Client: The target is a hemerythrin-like domain-containing protein from unclassified Acidobacteriota: MKVTLLLRNDHDAIKSLFSKYKKAGARNQNGKKELFEAVRRELMIHSQMETEIFYPALTGTSSKTATQLVSTAVEEHDSMEKLLDQIGAMSPTDREFDSRIDDLIQAVESHIEKEEQEIFDEARKTLPEHRLEELGLEIEDRKKILGQLAA

The starting minibinder is: DIDDLERQFRRFKRRFYAAKRANDNFLARRIYRAFRLFLVQAFGLVRNVLYQFRRAGNPADAAFYKRRLARLRRLRDAARRFVLEIRRYLRASQ

Backbone model:
């Protein structure tokens, strides 16, 4: 599977968790906490695959555009991680918990949109098809290791 | 080059521990942000040297790239551990 399709599947999984969160009732505080922790886990593993595998391969093409796009994306990863840490320190019964989750959803969906529109396009322009396939395999293998360690 | 990456990593560590001793969480977060870009660079060099090792046409070239790869993998592993340490600090400081 090409890396861009695999990462898009990650984005779809994260959006699905956001949808489940939005449908959870106000009294389902344990369900909301579980959904948040699932989002946190998916986002952190996803971001790590980009930092360790996808972004290094893209910037390795010597494309100035790729370097600039990756720099911006890494800043967005830091901002999302800060939100995850802030929400993680909150009780799901906190009146602002839903508001902070909405902030996270907005930041993540904005990041995903930019990545799918700009970074994936740059990857297709600068990396041959077989490299996109190899990167996908590397990410799948690395995710198996990280999923085992994070459990 | 590898020497430069190793020097940069030592500098990141010194700056982070200074920020930690000062309880300067804004500086610690900024150092972490810059370090995330350093990680992309370090992992990129690992990938390039691994490719060169796999494509080496003779034993001398293969041995050369193998030694470079061993240094870079140690740096990568140390950088991964440092990320975990920074993250624990930043989370505890929330």
């Amino acid at each position: 599977m090409k890396v861009t399709l695999l990462l898009r599947n990650d984005h779809d999984a994260i959006k699905s968790l956001f949808s489940k969160y939005k449908k959870a009732g106000a009294r389902n505080q344990n369900g909301k906490k579980e959904l948040f922790e699932a989002v946190r886990r998916e986002l952190m593993i996803h971001s790590q695959m980009e930092t360790e595998i996808f972004y290094p391969a893209l910037t390795g093409t010597s494309s100035k555009t790729a370097t600039q796009l990756v720099s911006t994306a890494v800043e967005e990863h830091d901002s999302m991680e800060k939100l995850l840490d802030q929400i993680g320190a909150m009780s799901p019964t906190d009146r602002e918990f839903d508001s902070r989750i909405d902030d996270l959803i907005q930041a993540v969906e904005s990041h995903i949109e930019k990545e799918e529109q700009e970074i994936f396009d740059e990857a297709r322009k600068t990396l041959p098809e077989h490299r996109l396939e190899e990167l996908g395999l590397e990410i799948e293998d690395r995710k198996k290791i990280l999923g085992q360690l994070a459990a | 080059d590898i020497d430069d990456l190793e020097r940069q990593f030592r500098r990141f560590k010194r700056r982070f521990y200074a920020a930690k001793r000062a309880n300067d969480n804004f500086l610690a977060r900024r150092i972490y942000r810059a370090f995330r870009l350093f990680l992309v660079q370090a992992f990129g060099l690992v990938r390039n040297v691994l490719y060169q090792f796999r494509r080496a046409g003779n034993p001398a070239d293969a041995a050369f790239y193998k030694r470079r790869l061993a240094r870079l993998r140690r740096l990568r592993d140390a950088a991964r551990r440092f990320v975990l340490e920074i993250r624990r600090y930043l989370r505890a400081s929330q």

Consultant: All structures and binding effects discussed here are computed predictions, not measurements.

Client: The first mutant is R36L. In the binder's second helix, Arg36 lies against target Val74, His77 and Asp78 and forms a salt bridge with Glu81. What happens?

Consultant: The substitution is predicted to be severely damaging, and no reliable bound arrangement emerges. Leucine probably lacks the reach and positive charge that suit this acidic patch.

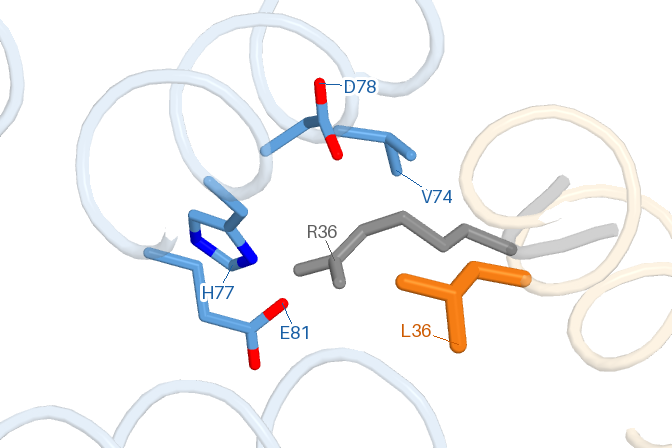
R36L overlaid on the parent's pose near target Val74, His77, Asp78 and Glu81, with the old side chain gray, the new one orange and target residues blue. The close-ups each come from a single predicted structure, whose polar contacts are dashed; the text follows the consensus of the predictions, so the two can differ.

Client: What about A56S, at a binder loop position with no steady target contact?

Consultant: It is computed to be unfavorable. Serine makes no lasting contact either, and small packing shifts elsewhere do not clearly explain the loss.

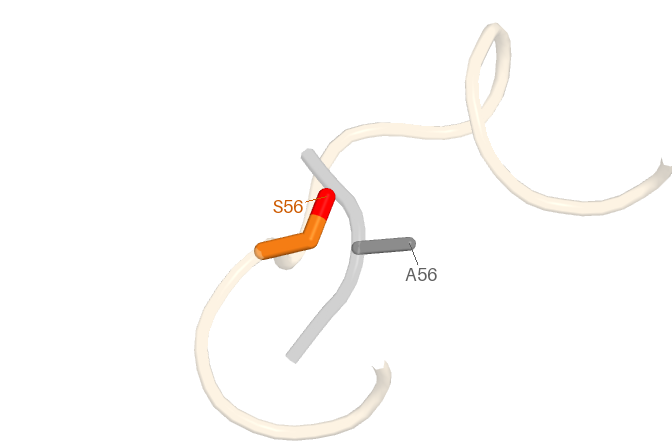
A56S, with no target residue near enough to draw.

Client: Binder Leu39, in helix 2, rests on target Thr51. How does L39M fare?

Consultant: It is predicted to be tolerated, with essentially no change, so the parent sequence stays. Methionine also rests on Thr51, suggesting that either hydrophobic side chain can fill this spot.

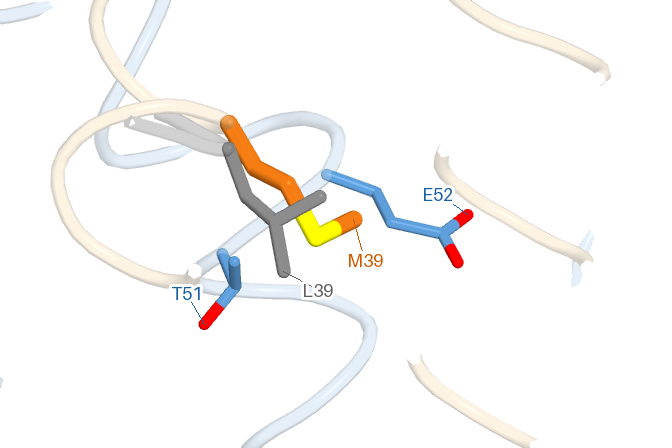
L39M beside target Thr51 and Glu52.

Client: In helix 3, binder Arg91 touches target Asp85 and sits near the similarly charged Arg40. What does R91K do?

Consultant: This mutant is predicted to bind more weakly. Lysine keeps the same neighbors, while binder Arg29 loses its salt bridge to target Asp85. The local contacts offer no clear cause.

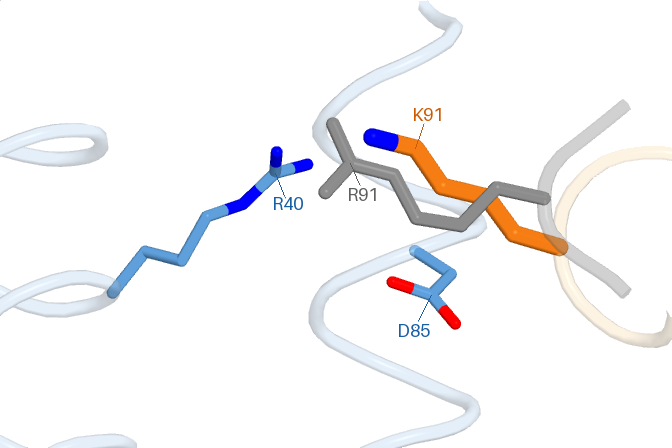
R91K near target Arg40 and Asp85.

Client: And R33P? Binder Arg33, in helix 2, leans on target Asp78.

Consultant: That is computed to be strongly unfavorable. Proline still touches Asp78, but it cannot donate a backbone hydrogen bond and probably strains this interface helix.

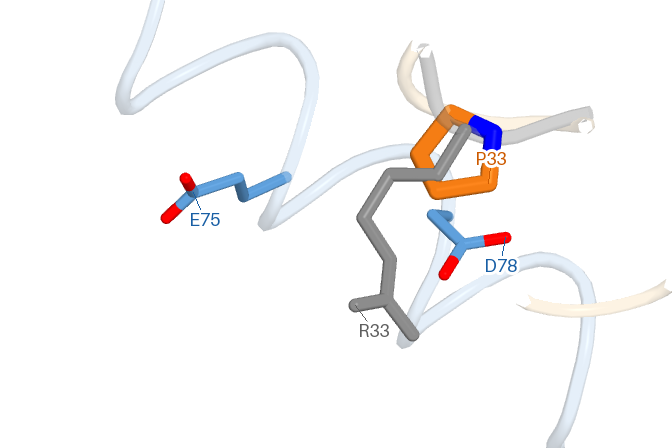
R33P near target Glu75 and Asp78.

Client: Next, R29F comes with R36F. In helix 2, binder Arg29 pairs with target Asp78 and Asp85 and touches Lys82, while binder Arg36 pairs with target Glu81.

Consultant: The combination is predicted to be severely damaging, leaving no dependable placement on the target. Phenylalanine cannot replace those salt bridges. The result resembles R36L, although the two substitutions' effects cannot be separated.

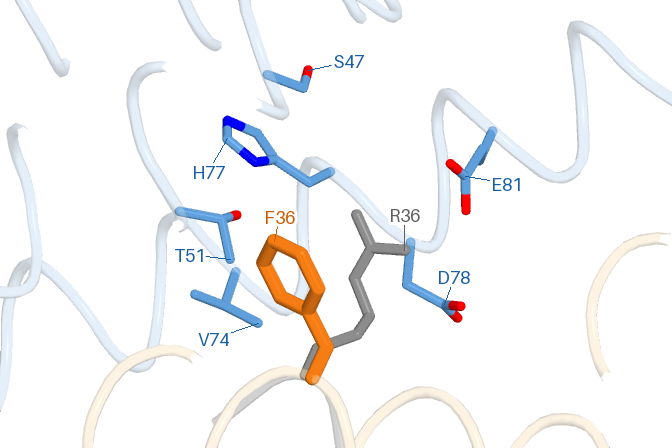
R36F overlaid on the parent's pose, with target Ser47, Thr51, Val74, His77, Asp78 and Glu81.

Client: What about N48A with V83R? Neither binder Asn48, in helix 2, nor Val83, in helix 3, steadily touches the target.

Consultant: This mutant is predicted to bind more tightly and becomes the parent sequence. Binder Ala48 makes no steady contact, but Arg83 forms a salt bridge with target Glu81. Meanwhile, binder Arg29 loses its bridge to target Asp78. Extra positive charge beside Glu81 plausibly helps, though neither substitution is assessed alone.

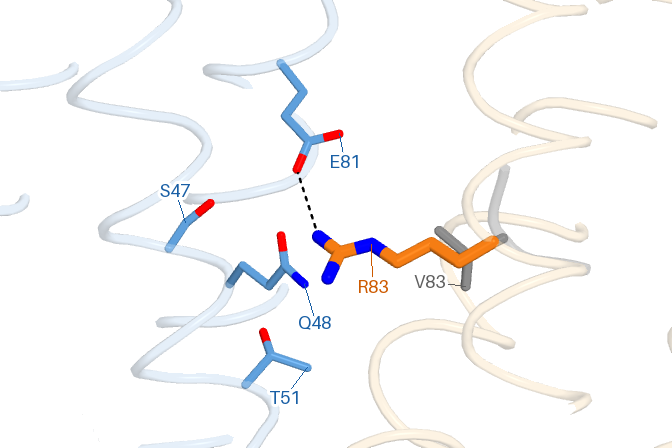
V83R among target Ser47, Gln48, Thr51 and Glu81.

Client: Binder Arg80, in helix 3, forms a salt bridge with target Glu52, close to target Arg142. How does R80Y compare?

Consultant: It is computed to be strongly unfavorable. Tyrosine hydrogen-bonds to target Gln48 instead, and binder Leu39 slips off target Thr51. The new bond apparently cannot make up for the lost charge pair and packing.

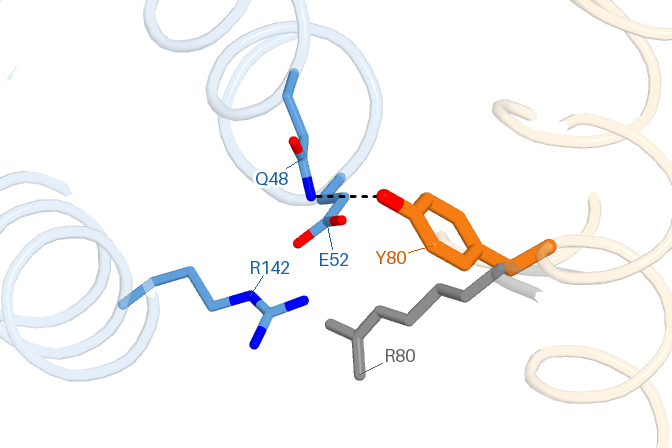
R80Y near target Gln48, Glu52 and Arg142.

Client: Now F43Y with R47N, both in helix 2. Binder Phe43 covers target Glu52 and Pro56. Binder Arg47 touches target Pro56 and Ala57 and pairs with Glu138, near Arg131.

Consultant: Weaker binding is predicted. Tyrosine keeps the ring's contacts and adds a hydrogen bond to Glu52, but asparagine only grazes Glu52 and Pro56. Losing the Glu138 bridge may be the cost, though the tyrosine could also contribute.

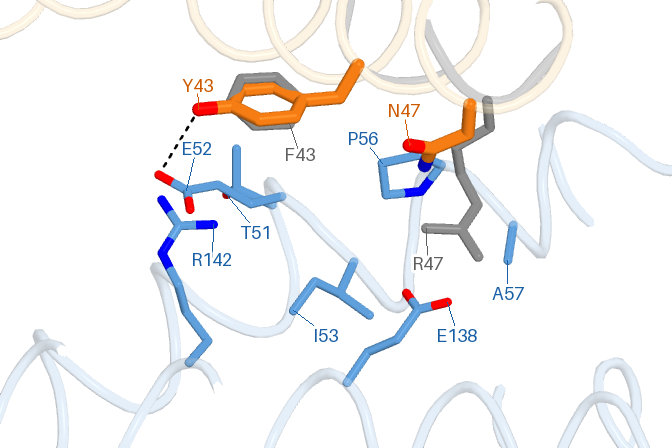
F43Y and R47N with target Thr51, Glu52, Ile53, Pro56, Ala57, Glu138 and Arg142.

Client: What about R29K with R87K? Binder Arg29 now pairs with target Asp85, and binder Arg87, in helix 3, with target Glu81 and Asp85.

Consultant: Together they are predicted to be highly damaging. Binder Lys29 has no steady contact, and Lys87 just brushes target Met44 and Glu81. Charge is preserved, so arginine's reach and broad hydrogen-bonding tip probably matter at one or both positions.

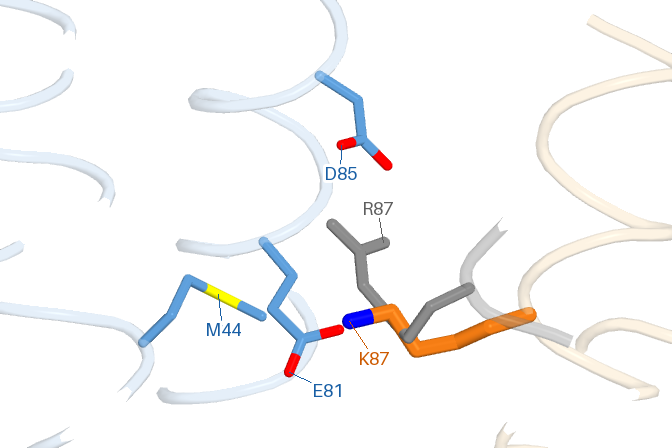
R87K near target Met44, Glu81 and Asp85.

Client: And R36K with R80I? These binder arginines pair with target Glu81 and Glu52, respectively.

Consultant: This mutant is predicted to bind far more weakly. Lysine bridges to target Asp78 and Glu81 and touches Val74 but leaves His77, while isoleucine has no lasting contact. Losing the Glu52 pair is a plausible cause, as with R80Y, but the lysine may share responsibility.

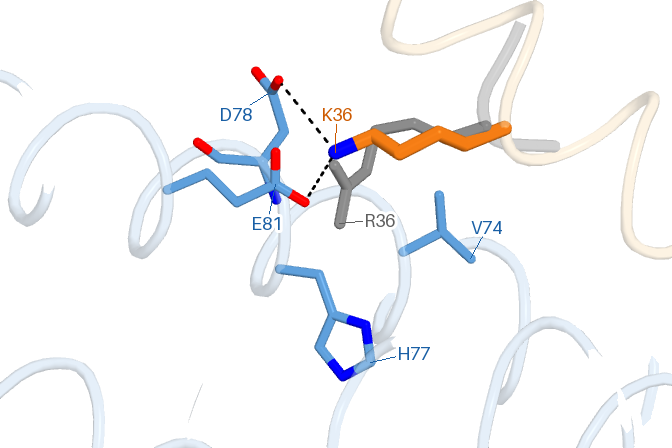
R36K beside target Val74, His77, Asp78 and Glu81.

Client: Binder Leu90, in helix 3, has no steady target contact. What does L90F do?

Consultant: It is predicted to be tolerated, without gain, and is not carried forward. The ring only skims target Asp85, probably too lightly to help.

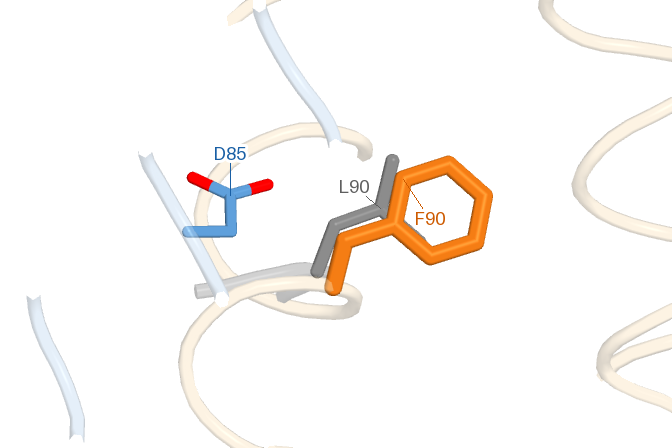
L90F near target Asp85.

Client: How about R47W with R80E, replacing the binder arginines paired with target Glu138 and Glu52?

Consultant: The pair is computed to be unfavorable. Tryptophan lies against Glu138 and hydrogen-bonds to the Glu52 backbone, while the new glutamate finds no steady partner. Both salt bridges disappear, yet the penalty is smaller than for R80Y. Tryptophan's contacts may compensate partly, but that remains unresolved.

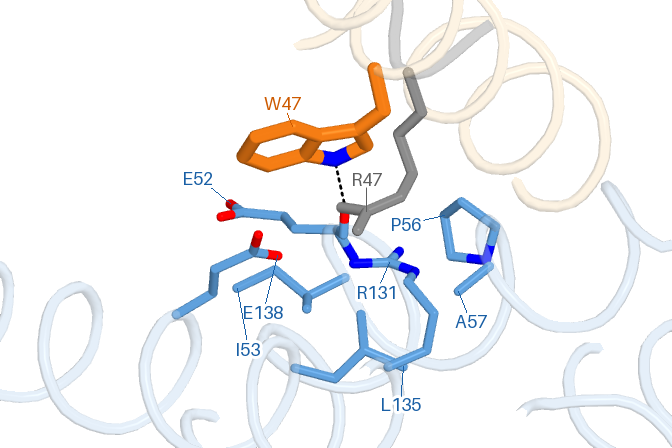
R47W among target Glu52, Ile53, Pro56, Ala57, Arg131, Leu135 and Glu138.

Client: Binder Leu37, in helix 2, touches target Ser71. What happens with L37H?

Consultant: It is predicted to be advantageous and joins the parent sequence. Histidine keeps the Ser71 contact, extends onto target Val74 and Glu75, and hydrogen-bonds to Glu75. A ring that can both pack and form hydrogen bonds probably suits this partly polar surface better than leucine.

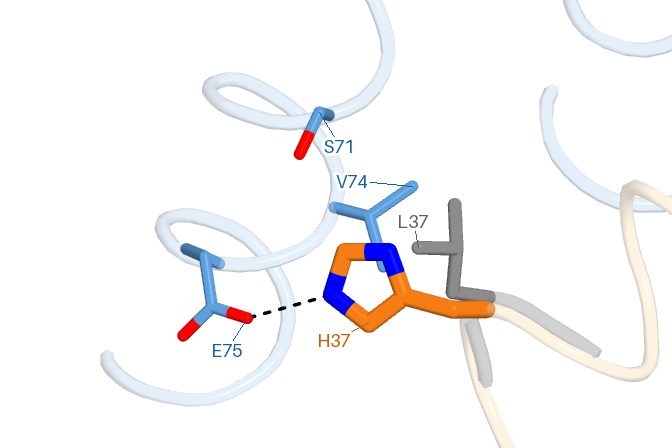
L37H beside target Ser71, Val74 and Glu75.

Client: And R91V? In this parent sequence, binder Arg91 merely sits near target Arg40.

Consultant: The substitution is predicted to be tolerated but brings no gain, so arginine stays. Valine makes only glancing contact with target Arg40 and Asp85. Removing the like-charge encounter seems to matter little, and the earlier lysine penalty remains unexplained.

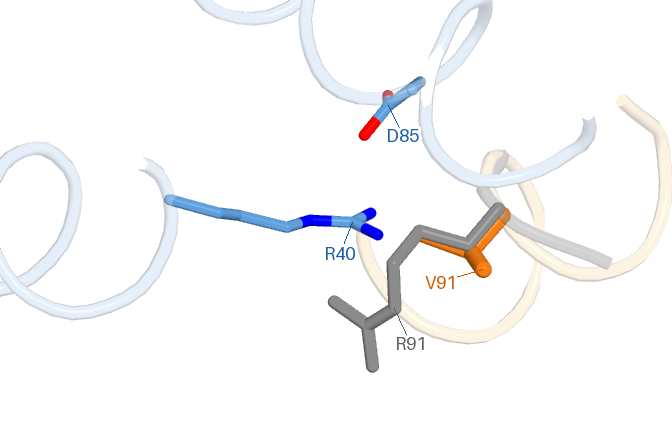
R91V near target Arg40 and Asp85.

Client: Which design comes out best overall?

Consultant: The one carrying L37H, N48A and V83R, which is predicted to bind far more tightly than the start: DIDDLERQFRRFKRRFYAAKRANDNFLARRIYRAFRHFLVQAFGLVRAVLYQFRRAGNPADAAFYKRRLARLRRLRDAARRFRLEIRRYLRASQ

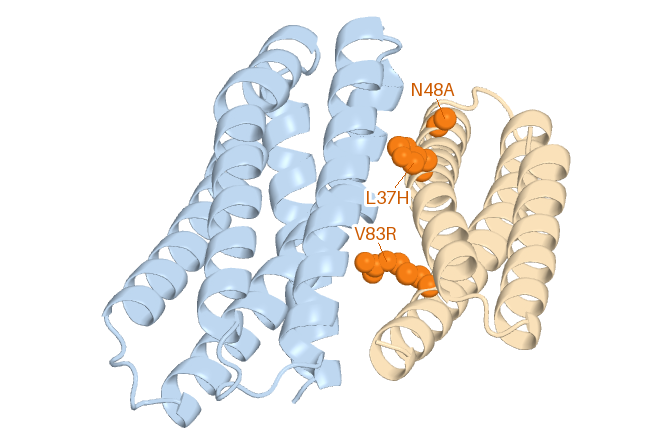
The final complex, with the target pale blue, the binder pale orange and the side chains from L37H, N48A and V83R as orange spheres.

Client: So what does this target want from a binder?

Consultant: The predictions favor arginines along helices 2 and 3 that reach the target's acidic residues. Binder Arg36, Arg83 and Arg87 converge on target Glu81, and binder Arg29 and Arg87 meet target Asp85. Binder Arg33, Arg47 and Arg80 pair with target Glu75, Glu138 and Glu52, respectively. Single substitutions make the clearest case for the charged side chains at binder positions 36 and 80, whereas the benefit of Arg83 appears only alongside Ala48.

They also favor a polar ring, histidine, at binder position 37, facing target Glu75. The binder's hydrophobic Leu39, Val40 and Phe43 cover the target patch around Thr51, Tyr55 and Pro56, with methionine acceptable at position 39. The substitutions at binder positions 90 and 91 offer no gain.

The predictions argue against proline within helix 2, against replacing salt-bridging arginines with uncharged or acidic residues, and against assuming that lysine can stand in for arginine.